Side-chain replacements in a minibinder against a secoisolariciresinol dehydrogenase-like protein

The target was a secoisolariciresinol dehydrogenase-like protein from Malvales.

Target sequence: MRLFDRLEGKVALITGGASGIGESTARLFVQHGAKVVIADIQDDLGSSICEQLGGHGIISYAHCDVTCDSDVRNAVDLAVSKYGKLDIMLNNAGVGNLATDIVDTSNEDFKKVMDINVFGGFLGAKHASRVMIPAKNGCILFTASSLSVWAGFAGHSYVASKHACGGGIGQEFVC

Starting binder sequence: SISIKILTLFVFGFEVIMIRISEDGEDDEMLEDLSIIMKETAIRYAEKNGKISSEEAEFLLELLESSQ

Folding the sequences together gives this model.
Amino acid sequence: MRLFDRLEGKVALITGGASGIGESTARLFVQHGAKVVIADIQDDLGSSICEQLGGHGIISYAHCDVTCDSDVRNAVDLAVSKYGKLDIMLNNAGVGNLATDIVDTSNEDFKKVMDINVFGGFLGAKHASRVMIPAKNGCILFTASSLSVWAGFAGHSYVASKHACGGGIGQEFVC
Amino acid sequence: SISIKILTLFVFGFEVIMIRISEDGEDDEMLEDLSIIMKETAIRYAEKNGKISSEEAEFLLELLESSQ
């Protein structure tokens, strides 16, 4: 038995929505009656998903680097201009770390992972709040992975970024 | 006034933190619906990636449906 129509009339924005669990979430949100904006840097994949799922009346694509404030602002504003509101902000964009020893992780790679996974989540929350607080309605979601709990250290930068963003087990002191 | 509720979900190592912004803290339906759908997403994604069988996925989805 399937779960249907739980999101009827809702408008969602999903960062990282062109692939992986973000894409799966976008598809299920549409299946449950939501209108969706997928925000990603993978333009061909994002456009293809929109074509598959019924086009601009149901799902739209925005090019969005989540570390770029104007891109996130524009993606949120697109949801409002195109579908009338924003009910759901899913901060899902992120990158996995290299499966390497911590001593081989460059400082630049670590900063890049934290920038995307943490700062990108902040920018998503900031612009979603800008719309949701005046509307007195919305839900902001952050995704995280259990890899930090079970797999040990398959990607140290990824694990650190998801703990900081998700507030999960074994928080790290990252600012 | 604005009410804020926070919920954390864990399914197959998939963790979602949800922050609900609502008037007077009265509308839990959206938070409940989102928690169900994010659990469904995790189950279907685990199935797609071969982490669980289709039979296991259907069983878990039936449990999820029956729990409301």
């Amino acid at each position: 038995m399937r779960l249907f129509d739980r999101l009827e009339g809702k408008v969602a924005l999903i960062t990282g929505g062109a692939s992986g669990i973000g894409e799966s979430t976008a598809r299920l949100f549409v299946q449950h009656g939501a209108k969706v904006v997928i925000a990603d840097i993978q333009d061909d994949l994002g456009s293809s998903i929109c074509e598959q799922l019924g086009g601009h009346g149901i799902i739209s694509y925005a090019h969005c680097d989540v570390t770029c404030d104007s891109d996130v602002r524009n993606a949120v504003d697109l949801a409002v201009s195109k579908y009338g509101k924003l009910d759901i902000m899913l901060n899902n964009a992120g990158v996995g770390n290299l499966a390497t020893d911590i001593v081989d992780t460059s400082n630049e790679d670590f900063k890049k992972v934290m920038d995307i996974n943490v700062f990108g989540g902040f920018l998503g929350a900031k612009h979603a709040s800008r719309v949701m607080i005046p509307a007195k309605n919305g839900c902001i979601l952050f995704t995280a992975s259990s890899l930090s709990v079970w797999a040990g250290f398959a990607g140290h930068s990824y694990v650190a970024s998801k703990h900081a963003c998700g507030g999960g087990i074994g928080q790290e002191f990252v600012c | 006034s604005i009410s804020i509720k926070i919920l954390t979900l864990f399914v197959f190592g998939f963790e979602v933190i949800m922050i609900r912004i609502s008037e007077d803290g009265e509308d839990d339906e959206m938070l409940e619906d989102l928690s169900i759908i994010m659990k469904e997403t995790a189950i279907r994604y685990a199935e797609k990636n071969g982490k669980i069988s289709s039979e296991e996925a259907e069983f878990l989805l039936e449990l999820l449906e029956s729990s409301q």

All structures and binding outcomes described here are computed predictions, with no affinity measurements behind them.

Design 1. Ile36Tyr and Ile37Val were made in the starting binder's first helix. Ile36 had rested against target Arg6, and Ile37 against Arg6, Leu7, Phe29 and His32. With both replacements adopted, the binder was predicted to bind more tightly. Tyr36 still met Arg6, Val37 added target Leu28 to its contacts, and binder Leu34 reached target Leu141. The smaller valine may have let the helix settle closer, although neither replacement was tested alone. Both were carried forward.

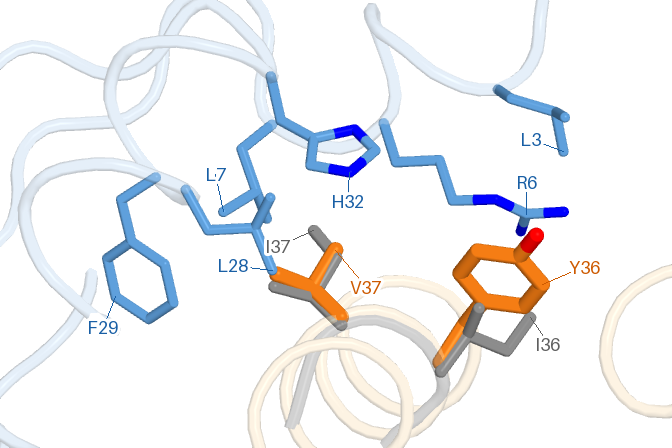
Ile36Tyr and Ile37Val near target Arg6, Leu7, Phe29 and His32, with old side chains in gray, new ones in orange and target residues in blue. These views use one predicted model apiece and draw its polar contacts as dashes; a bond that most other predictions lack is treated as absent in the text.

Design 2. Leu34Thr and Val37Pro changed the same helix, where Leu34 had contacted target Phe29, Ile88, Cys139 and Leu141, and Val37 had contacted Arg6, Leu7, Leu28, Phe29 and His32. Predicted affinity declined relative to the best design so far. Thr34 retained only Leu141, and Pro37 lost Arg6 and Leu28. Threonine probably covered the hydrophobic patch poorly, while proline, lacking a backbone NH, may have strained the helix. Neither was kept.

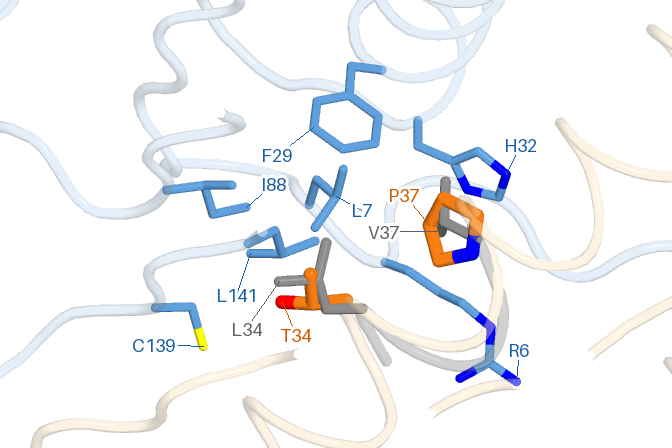
Leu34Thr and Val37Pro with target Leu7, Phe29, Ile88 and Leu141.

Design 3. Asp33Glu and Lys48Asp were also in the first helix. Asp33 had formed a salt bridge with target Arg6, whereas Lys48 only grazed target Glu23 and Ser24. The pair seemed not to matter for predicted binding and was set aside. Glu33 preserved the bridge, and Asp48 made no lasting contact. The flexible arginine could apparently accommodate either length of acid.

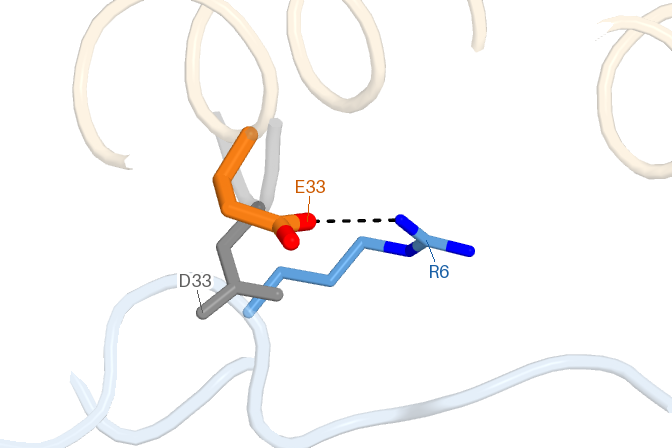
Asp33Glu beside target Arg6.

Design 4. Lys5Phe replaced a first-strand residue with no stable target contact. Arg20Tyr replaced a second-strand residue that hydrogen-bonded to target Asn137 and the Gly138 backbone. The predicted result was a loss of binding, and the pair was dropped. Tyr20 lay against target Gly138 and Cys139 without either bond, and binder Met30 left target Asp87 and Ile88. Since Phe5 also made no steady contact, the missing hydrogen bonds were the likelier cause.

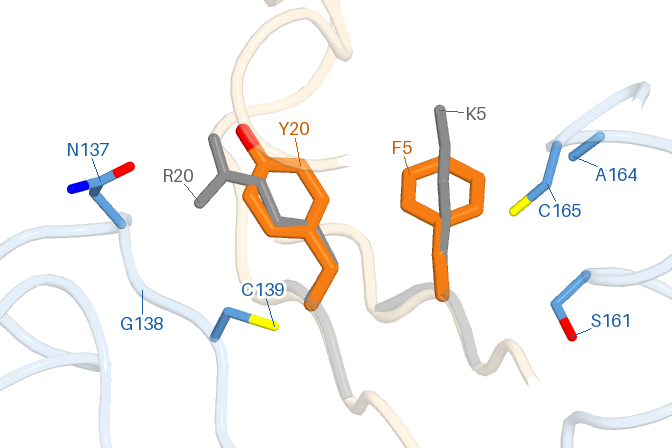
Arg20Tyr and Lys5Phe, with the old binder superimposed on the new pose and target Asn137, Gly138 and Cys139 among the residues drawn.

Design 5. Lys5Arg was combined with Ile17Thr. Lys5 lay clear of the target, while Ile17, in the second strand, shared a backbone hydrogen bond with target Phe142 and touched Gly166. The modelled binder bound about as tightly as the best design so far, which was retained. Arg5 stayed out of contact, and Thr17 lost Gly166 but kept the backbone bond, which needs no particular side chain.

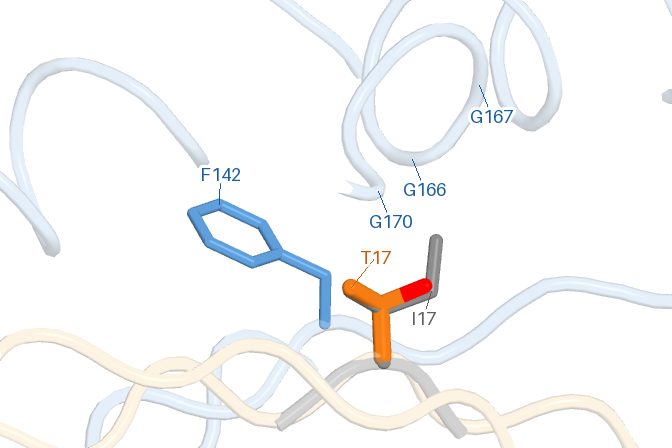
Ile17Thr near target Phe142 and Gly166.

Design 6. Ile6Glu and Glu23Gln altered the first and second strands, respectively. Ile6 had brushed target Ile169 and Gly170, and binder Glu23 had leaned on target Lys136. Computed affinity held steady, and neither replacement was taken up. Glu6 remained marginal, while Gln23 kept the Lys136 contact and showed a backbone hydrogen bond to it. A negative charge at binder position 23 therefore appeared unnecessary.

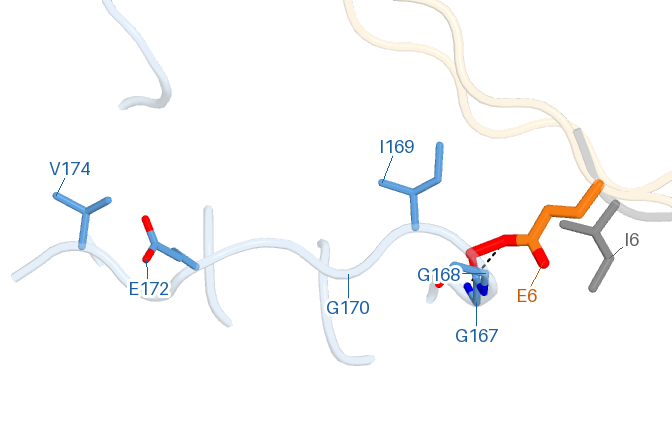
Ile6Glu near target Ile169 and Gly170.

Design 7. Ile6Thr was paired with Tyr45Phe. Ile6 had only skimmed target Ile169 and Gly170, whereas Tyr45, in the first helix, lay against target Gly20 and Ile21. These replacements appeared to make little difference to predicted binding and were not retained. Thr6 had no steady contact, and Phe45 kept both of the tyrosine's partners. The ring, more than its hydroxyl, probably supplied this packing.

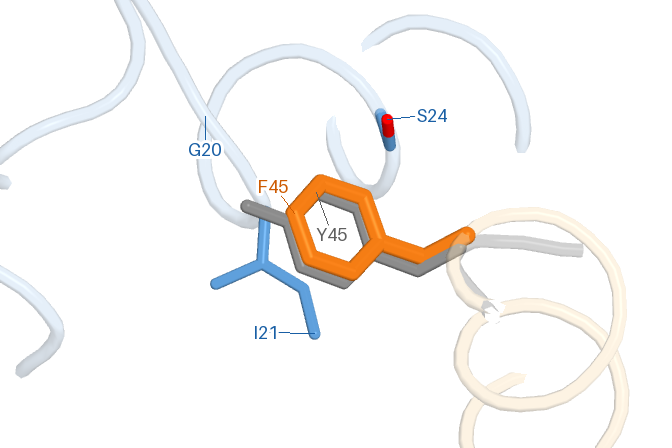
Tyr45Phe beside target Gly20, Ile21 and Ser24.

Design 8. Asp33Tyr and Leu34Lys changed neighbors in the first helix. Asp33 had paired with target Arg6, and Leu34 had nestled among target Phe29, Ile88, Cys139 and Leu141. A large loss of binding was predicted, and the design was discarded. The binder could not be placed reliably, so no new contacts could be assigned. Putting a charged lysine into a hydrophobic patch was a plausible cause, though the bulky tyrosine and lost salt bridge may have contributed.

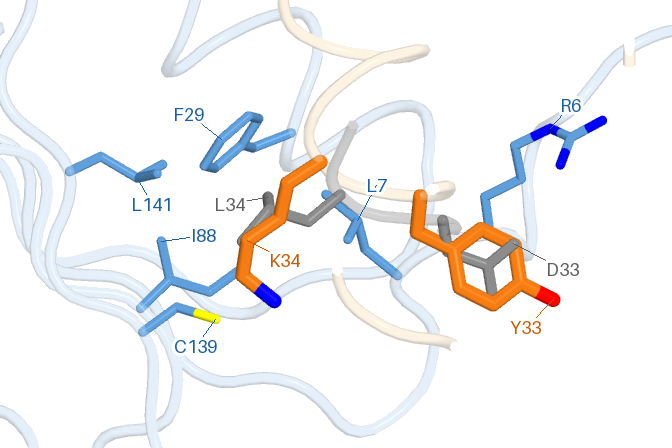
Asp33Tyr and Leu34Lys with target Arg6, Phe29, Ile88 and Leu141.

Design 9. Ile17Asn and Glu23Lys were both in the second strand. Ile17 had bonded to the target Phe142 backbone and touched Gly166, and binder Glu23 had contacted target Lys136. With these in place, the binder was expected to bind much as before, and they were not carried forward. Asn17 kept both contacts and added a hydrogen bond to the Gly166 backbone, perhaps only exchanging one with water. Lys23 still met Lys136 despite their like charges, again suggesting that charge mattered little there.

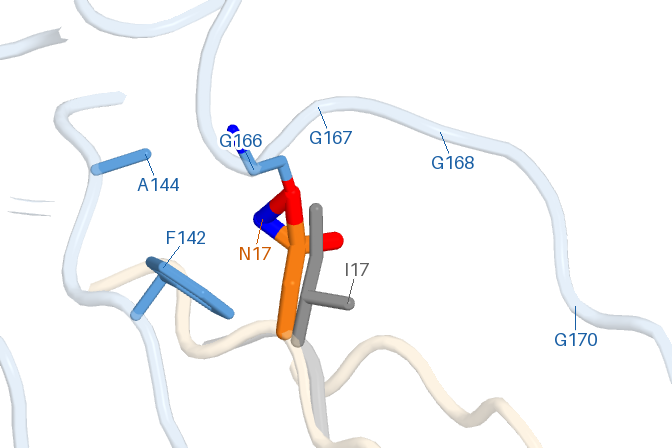
Ile17Asn near target Phe142, Ala144 and Gly166.

Design 10. Glu15Val lay in the second strand and Met30Trp in the first helix. Glu15 had packed against target Ala144 and bonded to its backbone, while Met30 had contacted target Lys10, Asp87 and Ile88. Predicted affinity fell, and the pair was rejected. Val15 kept only the backbone bond, Trp30 exchanged Asp87 for Cys139, and binder Met38 lost target Thr25. The rigid indole may have nudged the helix, but its effect could not be separated from the reduced packing on Ala144.

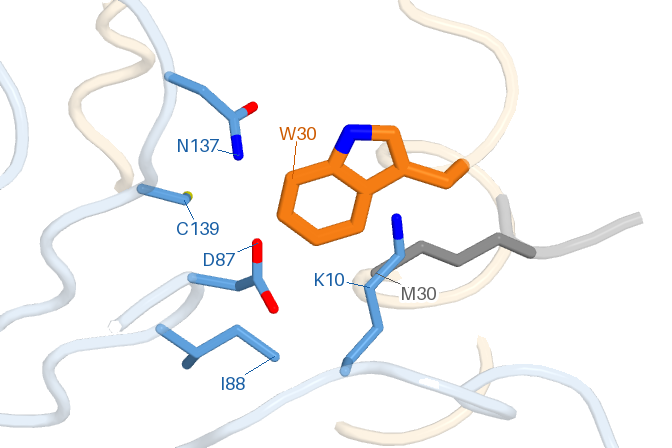
Met30Trp among target Lys10, Asp87, Ile88 and Cys139.

Design 11. Met18Ile replaced a second-strand residue resting on target Cys139 and Leu141. Thr41Val replaced a first-helix residue that, in the best design so far, contacted only target Thr25. Together they seemed to help predicted binding, and both were carried forward. Ile18 kept the same partners, while Val41 reached target Ile21, Thr25 and Leu28. Binder Arg20 and Met30 gained target Cys139, and binder Arg44 took up target Leu28 as Val37 left it. Exchanging a hydroxyl for a methyl plausibly suited this largely nonpolar surface, and isoleucine favors strands, so either could have contributed.

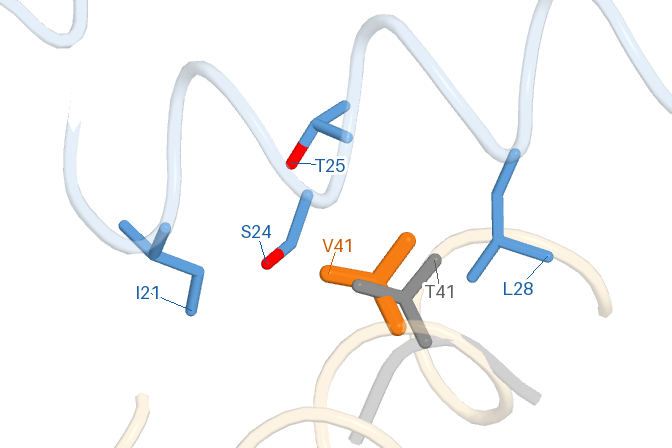
Thr41Val against target Ile21, Ser24, Thr25 and Leu28.

Design 12. Ile6Thr, in the first strand, was combined with Ser53Thr, in a loop. Neither original residue had a stable target contact in the best design so far. The predicted result was essentially no change in binding, and neither replacement was kept. Both threonines also stayed off the target, consistent with positions outside the interface.

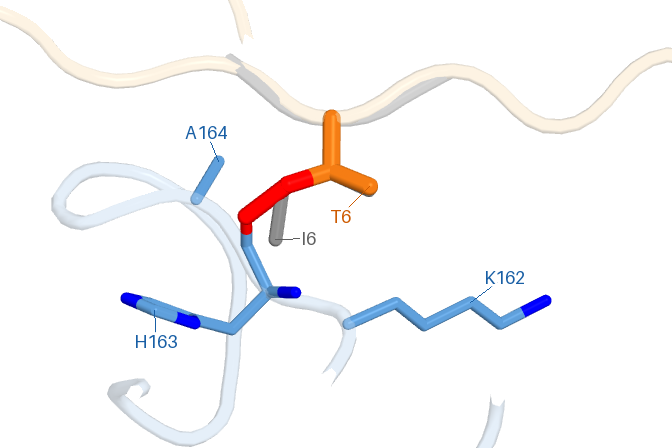
Ile6Thr with target Lys162, His163 and Ala164, with the old binder superimposed on the new pose.

Design 13. Ile18Trp and Arg20Leu changed the second strand. Ile18 had contacted target Cys139 and Leu141, while Arg20 had touched Cys139 and hydrogen-bonded to Asn137 and Gly138. The binder was predicted to bind far more loosely, and the pair was dropped. Trp18 kept the same partners, but Leu20 retained only Cys139. Binder Glu15 lost its backbone bond to target Ala144, and binder Phe14 left target Ile21. Tryptophan's bulk may have disturbed the strand pairing, compounding the loss of arginine hydrogen bonds also seen in design 4.

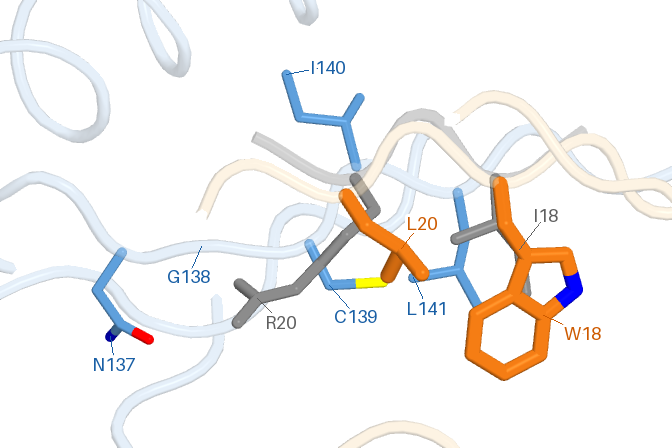
Ile18Trp and Arg20Leu along target Asn137 to Leu141.

Design 14. Tyr36Gln and Val37Trp were made in the first helix. Tyr36 had rested on target Arg6, and Val37 on Arg6, Leu7, Phe29 and His32. Computed affinity declined sharply, and the design was discarded. Both new residues left Arg6 and met target Leu3. Trp37 also gained Leu28 but lost Phe29, as did binder Leu34, and a new salt bridge from binder Glu29 to target Arg6 did not compensate. A site that accepted isoleucine and valine was probably too small for tryptophan, although losing the tyrosine may also have mattered.

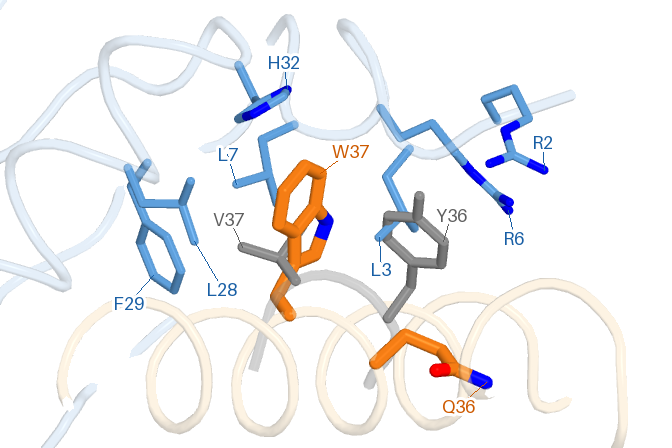
Tyr36Gln and Val37Trp near target Leu3, Arg6, Leu7 and Phe29.

Design 15. Ile21His was paired with Gln68Ile. Binder Ile21, in the second strand, had packed against target Met132 and bonded to the Gly138 backbone, while the terminal Gln68 only grazed target Arg6. The pair appeared to hurt predicted binding and was not kept. His21 preserved the backbone bond but contacted target Lys136 instead of Met132, and Ile68 remained peripheral. Loss of the hydrophobic contact with methionine was the likelier explanation.

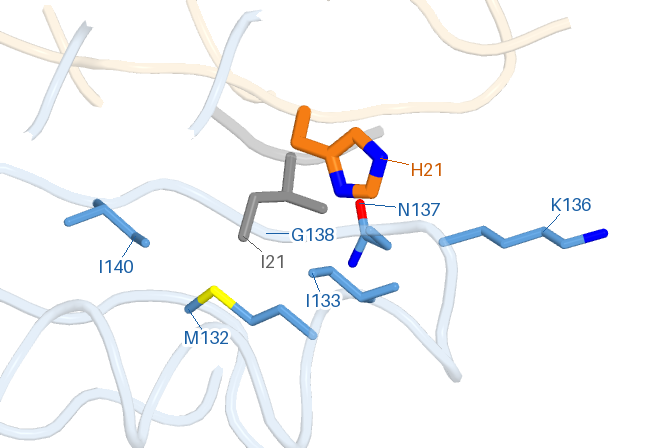
Ile21His near target Met132, Lys136 and Gly138.

Design 16. Asp33Asn, in the first helix, and Glu58Asp, in the second, replaced residues that formed salt bridges with target Arg6 and Arg2, respectively. No appreciable change in binding was predicted, and the best design so far was retained. Asn33 hydrogen-bonded to both the side chain and backbone of Arg6, while the shorter Asp58 lost Arg2. Neutral hydrogen bonds apparently could stand in for the first bridge, and the second seemed dispensable.

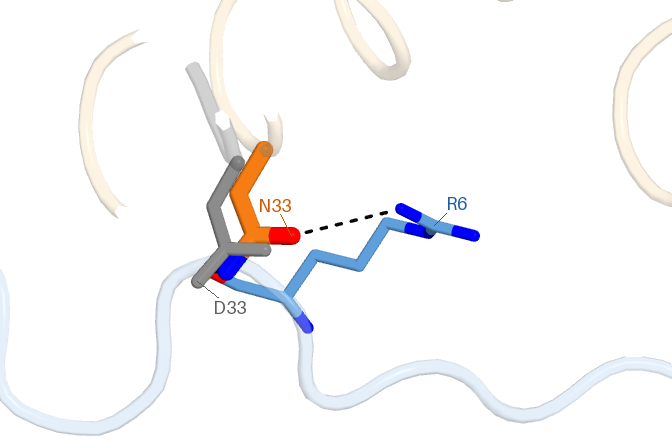
Asp33Asn beside target Arg6.

Design 17. Phe10Arg, in the first strand, was combined with Ile17Thr, in the second. Phe10 had shared a backbone hydrogen bond with target Gly170, and Ile17 one with target Phe142. The modelled binder bound about as tightly as before, and neither replacement was adopted. Thr17 kept its bond, whereas Arg10 had no steady contact, suggesting that the link to Gly170 contributed little.

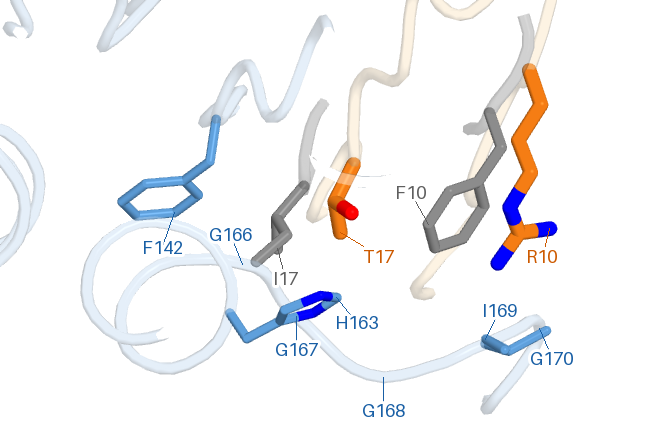
Phe10Arg and Ile17Thr near target Phe142, Gly166 and Gly170.

The best design overall was design 11, which carried Met18Ile, Ile36Tyr, Ile37Val and Thr41Val. It had a confidently modelled interface and was predicted to bind more tightly than the starting binder.

Final binder sequence: SISIKILTLFVFGFEVIIIRISEDGEDDEMLEDLSYVMKEVAIRYAEKNGKISSEEAEFLLELLESSQ

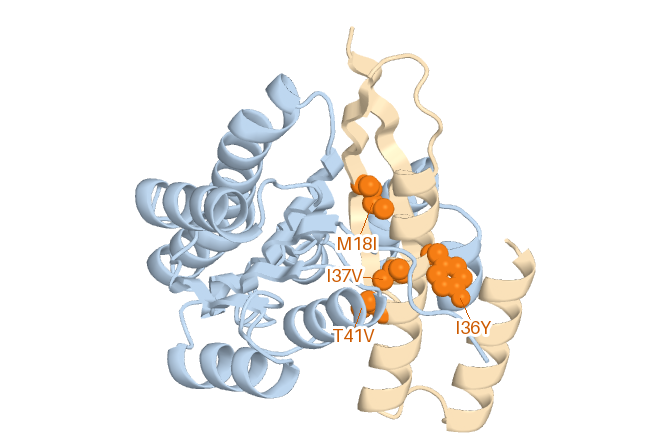
The final complex, with the target in pale blue, the binder in pale orange and side chains that differ from the start as orange spheres.

The predictions favored a binder that paired one strand with the target and laid a helix across the adjacent hydrophobic surface. Binder residues 15, 17, 19, 21 and 23 made backbone hydrogen bonds to target Ala144, Phe142, Ile140, Gly138 and Lys136. Along this strand, the preferred side chains were isoleucine at 18 over target Cys139 and Leu141, arginine at 20 for hydrogen bonds to Asn137 and Gly138, and an aliphatic residue at 21 against Met132.

On the binder's first helix, the predictions favored methionine at 30, leucine at 34, and compact valines at 37 and 41, together covering target Leu7, Ile21, Leu28, Phe29, Ile88 and Leu141. Beside target Arg6, an acid or asparagine served at binder position 33, and tyrosine was favored at 36. Either tyrosine or phenylalanine suited position 45, while positions 6, 10, 17, 23, 48, 53 and 58 tolerated the replacements tried.

Because replacements came in pairs, individual effects remained inferences. With that limit, the predictions argued against tryptophan at binder positions 18, 30 or 37, proline within the helix, polar or charged residues at 34, histidine at 21, and giving up the hydrogen bonds of Arg20.